Tuning an antibody Fv against Pcc1

The binder covered a patch of the KEOPS complex subunit Pcc1 from Thermococci where a helix, a loop and the edge of a sheet meet. The helix offered nonpolar side chains, while the strands offered charged groups and exposed backbone. All structures and binding effects described here were computed from models rather than measured.

Target sequence: MKPKRVQGKIVIEFPSEDIAEVVYTSVLYEHVSVPYRRSRVNFRREGRRIVLEIEANDSSAMRGTVNSYLRWIKVALDVLNI

Starting Fv, numbered sequentially along each chain: VH: QVQLQESGPGLVAPSQSLSITCTVSGFILTHYIVNWVRQPPGKGLEWLGMIAGGGYTSYNSALKSRLSISKDNSKSQVFLKMNSLHTDDTARYYCARQNLGRMLYWGQGTTLTVSS VL: DIVLTQSPASLSASVGETVTITCRASGNIDGNLAWYQQKQGKSPQLLVYSADDLEDGVPSRFSGSGSGTQYSLKINSLQPEDFGSYYCQHEKYPSATFGGGTKLEIK

Predicted structure:
Amino acid sequence: MKPKRVQGKIVIEFPSEDIAEVVYTSVLYEHVSVPYRRSRVNFRREGRRIVLEIEANDSSAMRGTVNSYLRWIKVALDVLNI
Amino acid sequence: QVQLQESGPGLVAPSQSLSITCTVSGFILTHYIVNWVRQPPGKGLEWLGMIAGGGYTSYNSALKSRLSISKDNSKSQVFLKMNSLHTDDTARYYCARQNLGRMLYWGQGTTLTVSS
Amino acid sequence: DIVLTQSPASLSASVGETVTITCRASGNIDGNLAWYQQKQGKSPQLLVYSADDLEDGVPSRFSGSGSGTQYSLKINSLQPEDFGSYYCQHEKYPSATFGGGTKLEIK
């Protein structure tokens, strides 16, 4: 028997709202462009914070989803030379 | 509780422009994607476009040249604008909020009739 | 753009029967498919997401299945309240495409 879903929430706080907004906008493009069959994500900005709410089919899907979003955030920060 | 309510002009002449307002409550508009969907009388659902919490927009490619979606976060309102109306644009217009990529919350819709 | 073709366009069945509605995609959509029910004069309501996940509060007589380009909604033991229209939808950004719909009439 498989669990119906695995849930997680990640909050990332950045040094400023301006940084969070640039990262958010960059990652939002990836978020809306890449199909996810194994997970579903609410992705938002709250001031200096980026919030991910994730519902995944299993722990493997959760791990893959977290890794993808963190990788996209890192790329955005690298572009900002931070 | 999450609520969405559409309001619009009801009747518009061909070649004119449409503006429909979606007023939302029970959630913070900057946190969620809102979609626009229409349904002509006796016909199926047609996706028009969406606006993300940060303002990114995407549109149905067949209608993109005539559509504009915007919002006013301080008033909790999303706007659908459509130019160069035809009688074929007669439909019920809905706004719908996503949750985890699912259109779970729908307004009641507002009817637009395009008639000379 | 993905085109969704639903069949049948209309269907009549009796209370207690089991019906199946199909949705064919013009290309692989990897299970990113939802099913909606719309009763006369009402807004659409989500039944199924991710092809086979039942939305909370939806009766278990509804089930979705499929993969690739072929998807189905099955309604076991039809009830009077199941009468209405059913739409499949491709769950993808930046475009969300609906099927043409299936009108279910109960005799």

At the start, CDR-H2 lay against target Y24, L28 and V32, and CDR-H3 ran along the target strand from R40 to N42. VL surrounded target R40 and reached Y36. Each trial was compared with the best design so far, called the reference.

Trial 1 combined VH G53M with VL G31Q, and predicted affinity fell sharply. The glycines, in CDR-H2 and CDR-L1, had only grazed target Y24 and R37, respectively. The variant could not be placed reliably, perhaps because one or both loops needed glycine's small size or flexibility.

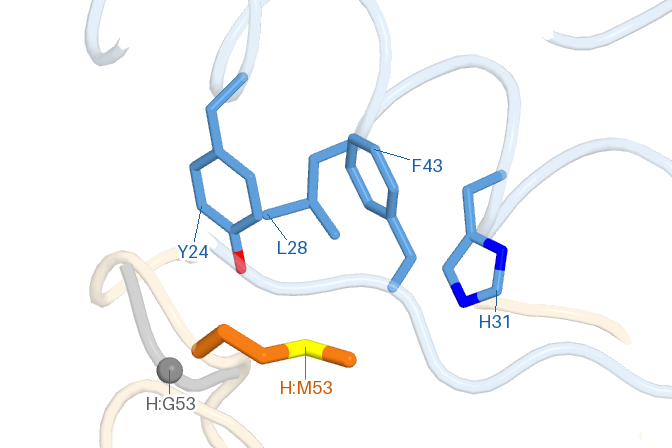
VH G53M on the earlier pose near target Y24, L28, H31 and F43, with the old side chain gray, the new one orange and the target blue. Dashes in these pictures mark polar contacts in a single prediction; some don't hold up in repeat predictions, and the text doesn't count them.

Trial 2, VH L100R, was predicted to be very harmful. This CDR-H3 leucine had packed against target R40, V41, N42 and E55, while its backbone hydrogen-bonded to the strand. With arginine, no convincing complex emerged. A positive charge beside target R40 may have been unwelcome, even with E55 nearby.

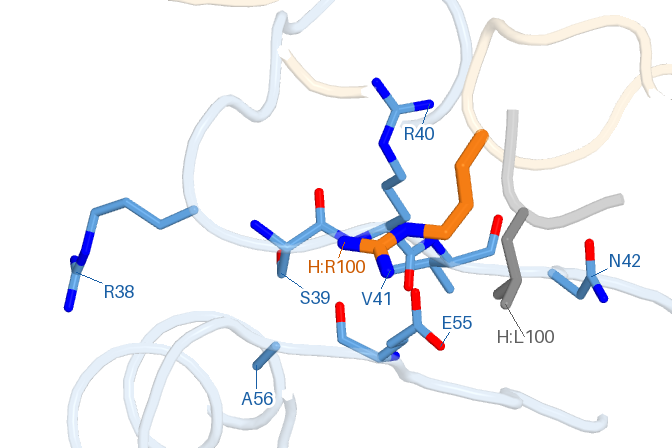
VH L100R on the earlier pose, near target R40, V41, N42 and E55.

In trial 3, VH Q98L and VL P94N were together computed to be highly favorable. Neither original residue had touched the target consistently. VH L98 in CDR-H3 now brushed target Y36, while VL N94 in CDR-L3 packed on target V32 and hydrogen-bonded to its backbone, which proline has no donor to do.

Nearby, VH G101 gained a backbone hydrogen bond to target Y36, and VL Y93 gained packing on target H31 and Y36. Hydrogen bonds from VH L100 to target R40 and from VL K92 to target S33 were lost. Both mutations entered the reference, their separate shares unknown.

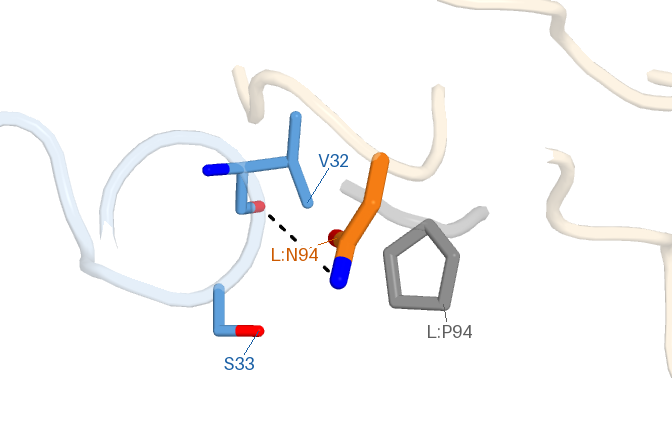
VL P94N beside target V32 and S33.

Trial 4 introduced VH L100W and VL Y93W, and predicted affinity was much lower. Besides disturbing the leucine's contacts, it removed a tyrosine that packed on target H31, V32 and Y36 and hydrogen-bonded to the V41 backbone. Tryptophan lacks that hydroxyl and is bulkier, but without a dependable pose neither mutation could be singled out.

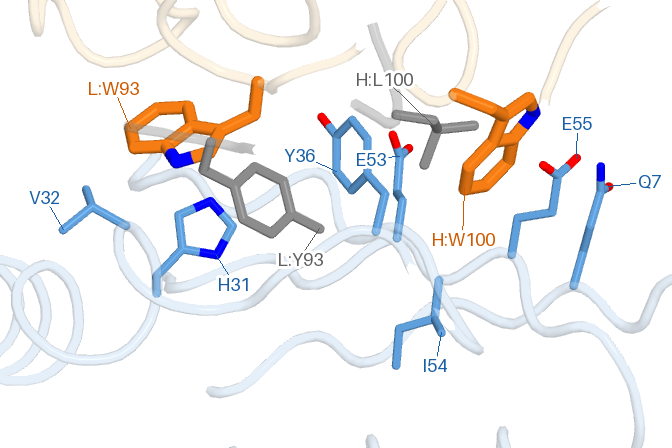
VL Y93W and VH L100W among target H31, V32, Y36, E53 and E55.

Trial 5 paired VH G101Y with VL E91F and was computed to be strongly unfavorable. The glycine's backbone had bonded to target Y36 and R40, and the CDR-L3 glutamate had formed a salt bridge with that arginine. The binding mode became uncertain, plausibly through crowding and loss of the negative charge.

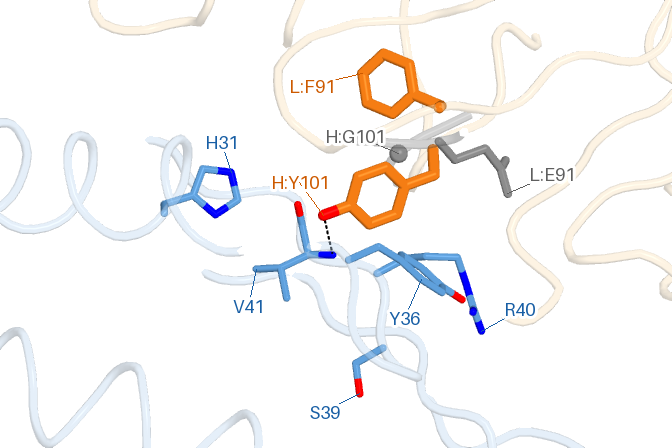
VH G101Y and VL E91F near target Y36, R40 and V41.

With VH L98W and VH G101A in trial 6, predicted affinity decreased greatly. The leucine had barely reached target Y36, whereas the glycine held its backbone against Y36 and R40. No reliable pose was found, suggesting that CDR-H3 lacked room for the indole, the added methyl or both.

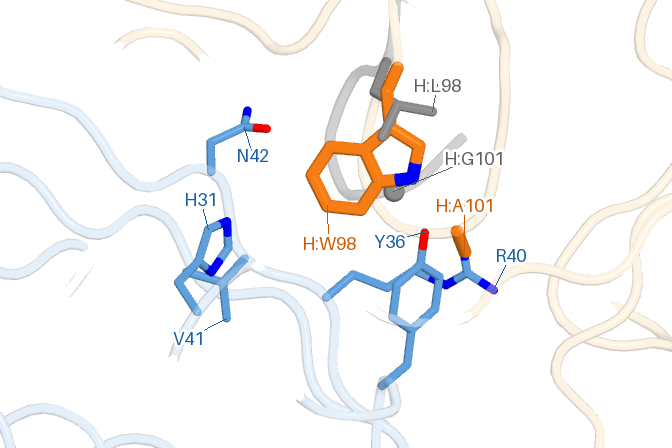
VH L98W and G101A on the earlier pose, near target Y36, R40 and N42.

Trial 7, VL S50G with VL E91F, was predicted to be very harmful. Target R40 lost its hydrogen bond from the CDR-L2 serine, its salt bridge with the glutamate and its bond to VH G101. It also ended up near the like charge of VH R102. Both new residues merely skimmed target Y36, apparently a poor exchange for those polar partners.

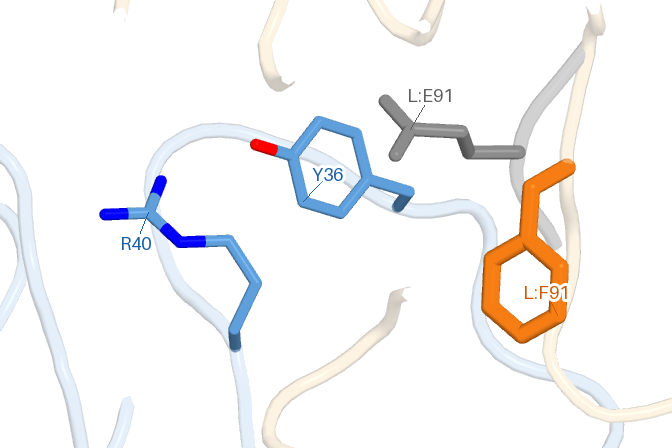
VL E91F beside target Y36 and R40.

In trial 8, VL Y93K and VL N94V gave a far lower predicted affinity. Lysine kept the tyrosine's packing partners but bonded to the backbone of target H31 and V34 instead of V41. Valine packed on target V32 without a hydrogen bond. CDR-H2 also lost contacts with target Y24, L28 and Y29, so the lysine's new bonds evidently did not compensate.

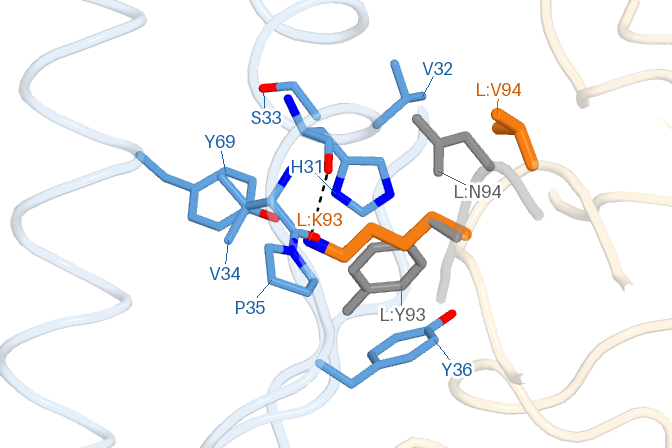
VL Y93K and N94V near target H31, V32, V34 and Y36.

Trial 9 tried VL Y93N with VL N94V, and predicted affinity dropped steeply. The short asparagine retained only packing on target H31, and valine again offered no bond to the target V32 backbone. A new salt bridge between VH R102 and target E55 came alongside lost contacts with target L28, Y29 and Y36.

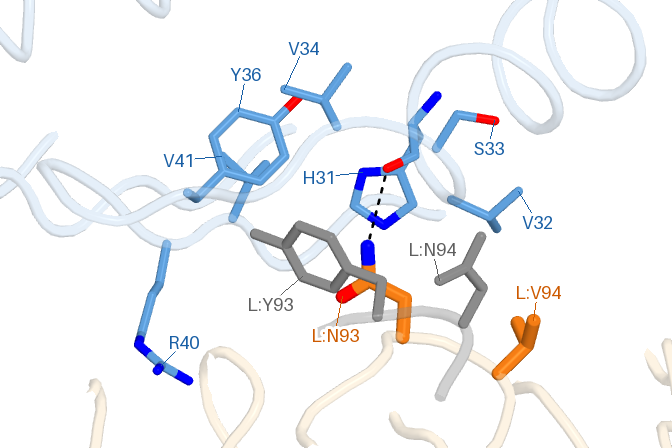
VL Y93N and N94V near target H31, V32, Y36 and V41.

The mutations of trial 10, VH Y56H and VH G101W, were computed to be highly unfavorable. The CDR-H2 tyrosine had covered target L28, Y29 and V32, a nonpolar patch probably less suited to histidine. Tryptophan may also have blocked the glycine's close approach to target Y36 and R40. No trustworthy pose remained to show either effect.

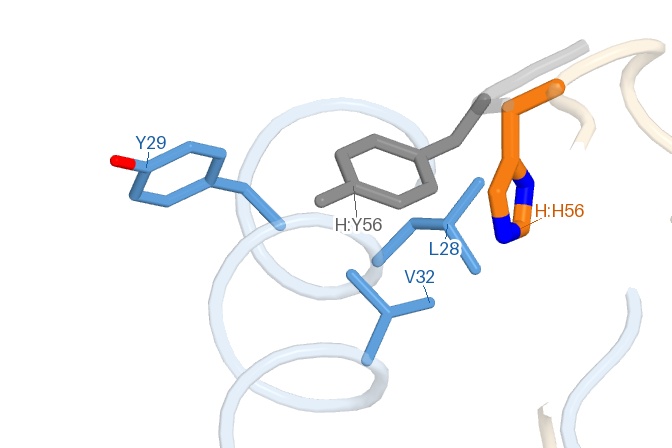
VH Y56H beside target L28, Y29 and V32.

Trial 11, VH T30D, was predicted to be helpful. This CDR-H1 position made only glancing contact with target Y24 before and after, and VH G54 lost its backbone hydrogen bond to that tyrosine. The contacts did not explain the gain. The aspartate was carried forward in the new reference.

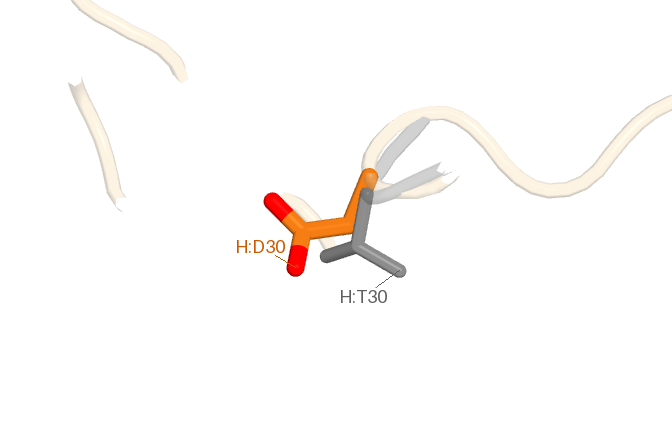
VH T30D, with no target residue close enough to be drawn.

Trial 12 combined VH L100I and VL N94T, and predicted affinity was far lower. Although the changes looked conservative, the complex could not be modelled with confidence. Isoleucine branches closer to the backbone and may have fitted the target R40 to N42 strand poorly, while threonine may have been too short to bond to target V32.

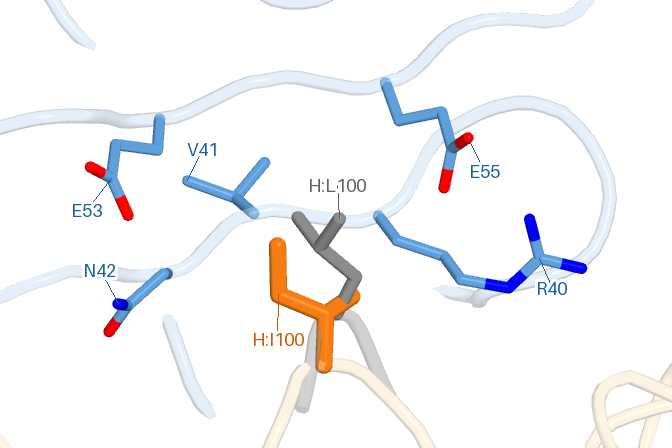
VH L100I near target R40, V41, N42 and E55.

In trial 13, VL N94L alone was predicted to be very harmful. Leucine, similar in size to asparagine, still packed on target V32 but could not hydrogen-bond to its backbone. No other contact changes appeared, which pointed to the amide's hydrogen bond as an important part of the interface.

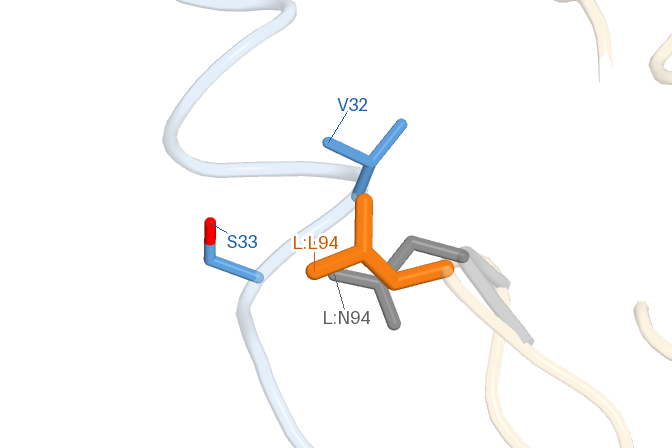
VL N94L beside target V32 and S33.

Trial 14, VL D53E, was predicted to be harmless, though no improvement. The CDR-L2 aspartate had formed salt bridges with target K2 and R5, and glutamate kept only the one with R5. This site seemed to tolerate either acid, and the reference kept aspartate.

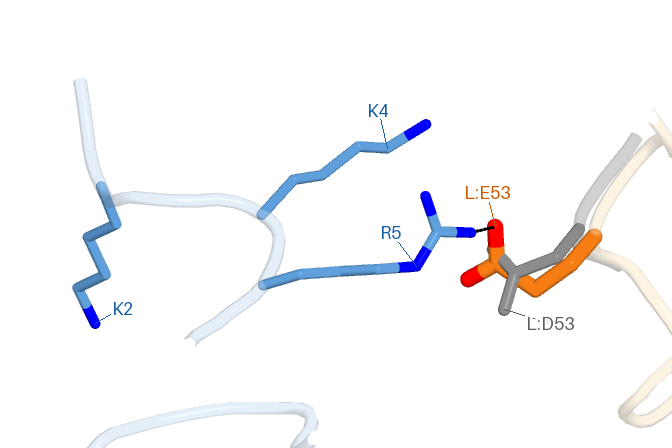
VL D53E near target K2, K4 and R5.

With VH R102W and VL Y49D in trial 15, predicted affinity decreased sharply. Both original residues had contacted the target only lightly. The CDR-H3 tryptophan now packed on target R40, and the framework aspartate formed a salt bridge with target R5. However, VH N99 and G101 lost their hydrogen bonds to target N42 and R40, respectively, which probably mattered more.

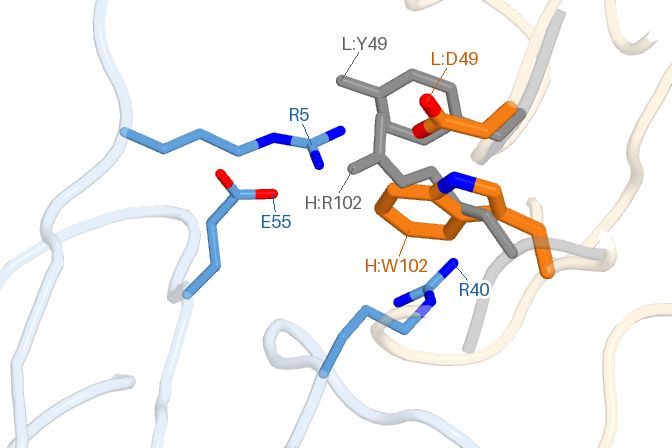
VL Y49D and VH R102W near target R5, R40 and E55.

Trial 16, VH G54L, was computed to be unfavorable. Where the CDR-H2 glycine had hardly met target Y24, leucine packed on Y24, T25 and L28. The added contact did not account for the result, though the loop may have needed a backbone shape that glycine adopts more easily.

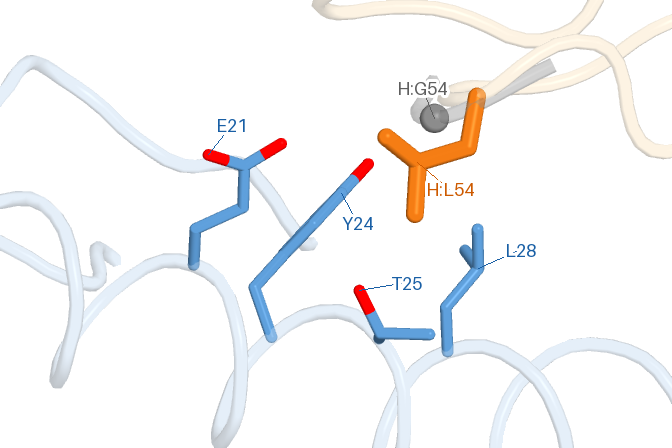
VH G54L against target Y24, T25 and L28.

In trial 17, VH L100N made predicted affinity much lower. Asparagine hydrogen-bonded to target E55 and the N42 backbone, but the leucine's packing disappeared, as did the bond from VH N99 to target N42. Polar bonds apparently could not replace nonpolar cover here.

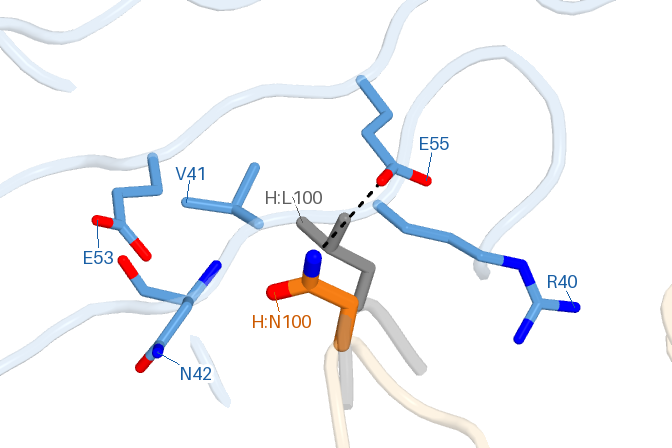
VH L100N near target R40, N42 and E55.

Trial 18, VH L100Y, left predicted affinity about the same. Tyrosine preserved the backbone bond to target N42 and packing on R40, N42 and E55, exchanging V41 for E53 and I54. A larger side chain could therefore fit, but the reference kept leucine.

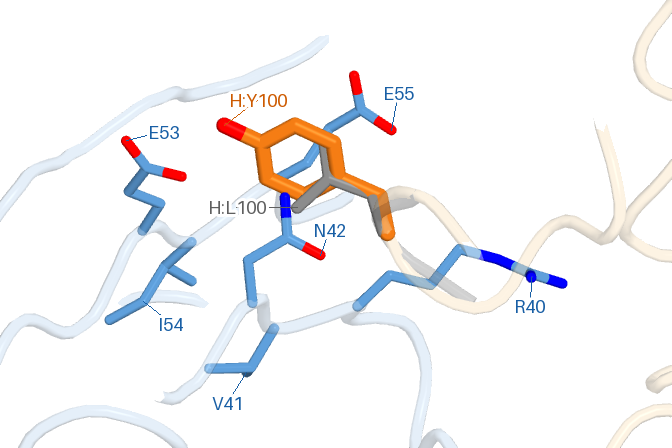
VH L100Y near target R40, N42, E53, I54 and E55.

The best design overall came from trial 11 and carried VH T30D, VH Q98L and VL P94N. Its interface was confidently modelled, and its predicted affinity was much higher than at the start.

Final Fv: VH: QVQLQESGPGLVAPSQSLSITCTVSGFILDHYIVNWVRQPPGKGLEWLGMIAGGGYTSYNSALKSRLSISKDNSKSQVFLKMNSLHTDDTARYYCARLNLGRMLYWGQGTTLTVSS VL: DIVLTQSPASLSASVGETVTITCRASGNIDGNLAWYQQKQGKSPQLLVYSADDLEDGVPSRFSGSGSGTQYSLKINSLQPEDFGSYYCQHEKYNSATFGGGTKLEIK

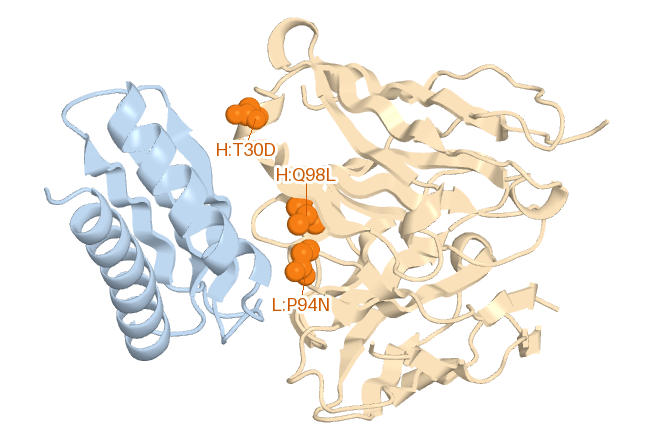
The final complex, with the target pale blue, the binder pale orange and side chains changed from the start shown as orange spheres.

Against this target, the predictions favored leucine or tyrosine at VH 100, covering the strand while the backbone bonded to target N42, and asparagine at VL 94, bonding to the target V32 backbone. They also favored aspartate at VH 30, for unclear reasons, and accepted either acid at VL 53 near target R5.

Paired mutations gave less certain support for keeping glycine at VH 101, tyrosines at VH 56 and VL 93 against the target helix, and VL S50 and E91 as partners for target R40. The predictions argued against arginine or asparagine at VH 100, nonpolar replacements at VL 94, bulk at the CDR-H2 glycines, and new contacts gained at the expense of CDR-H3's hydrogen bonds to the target strand.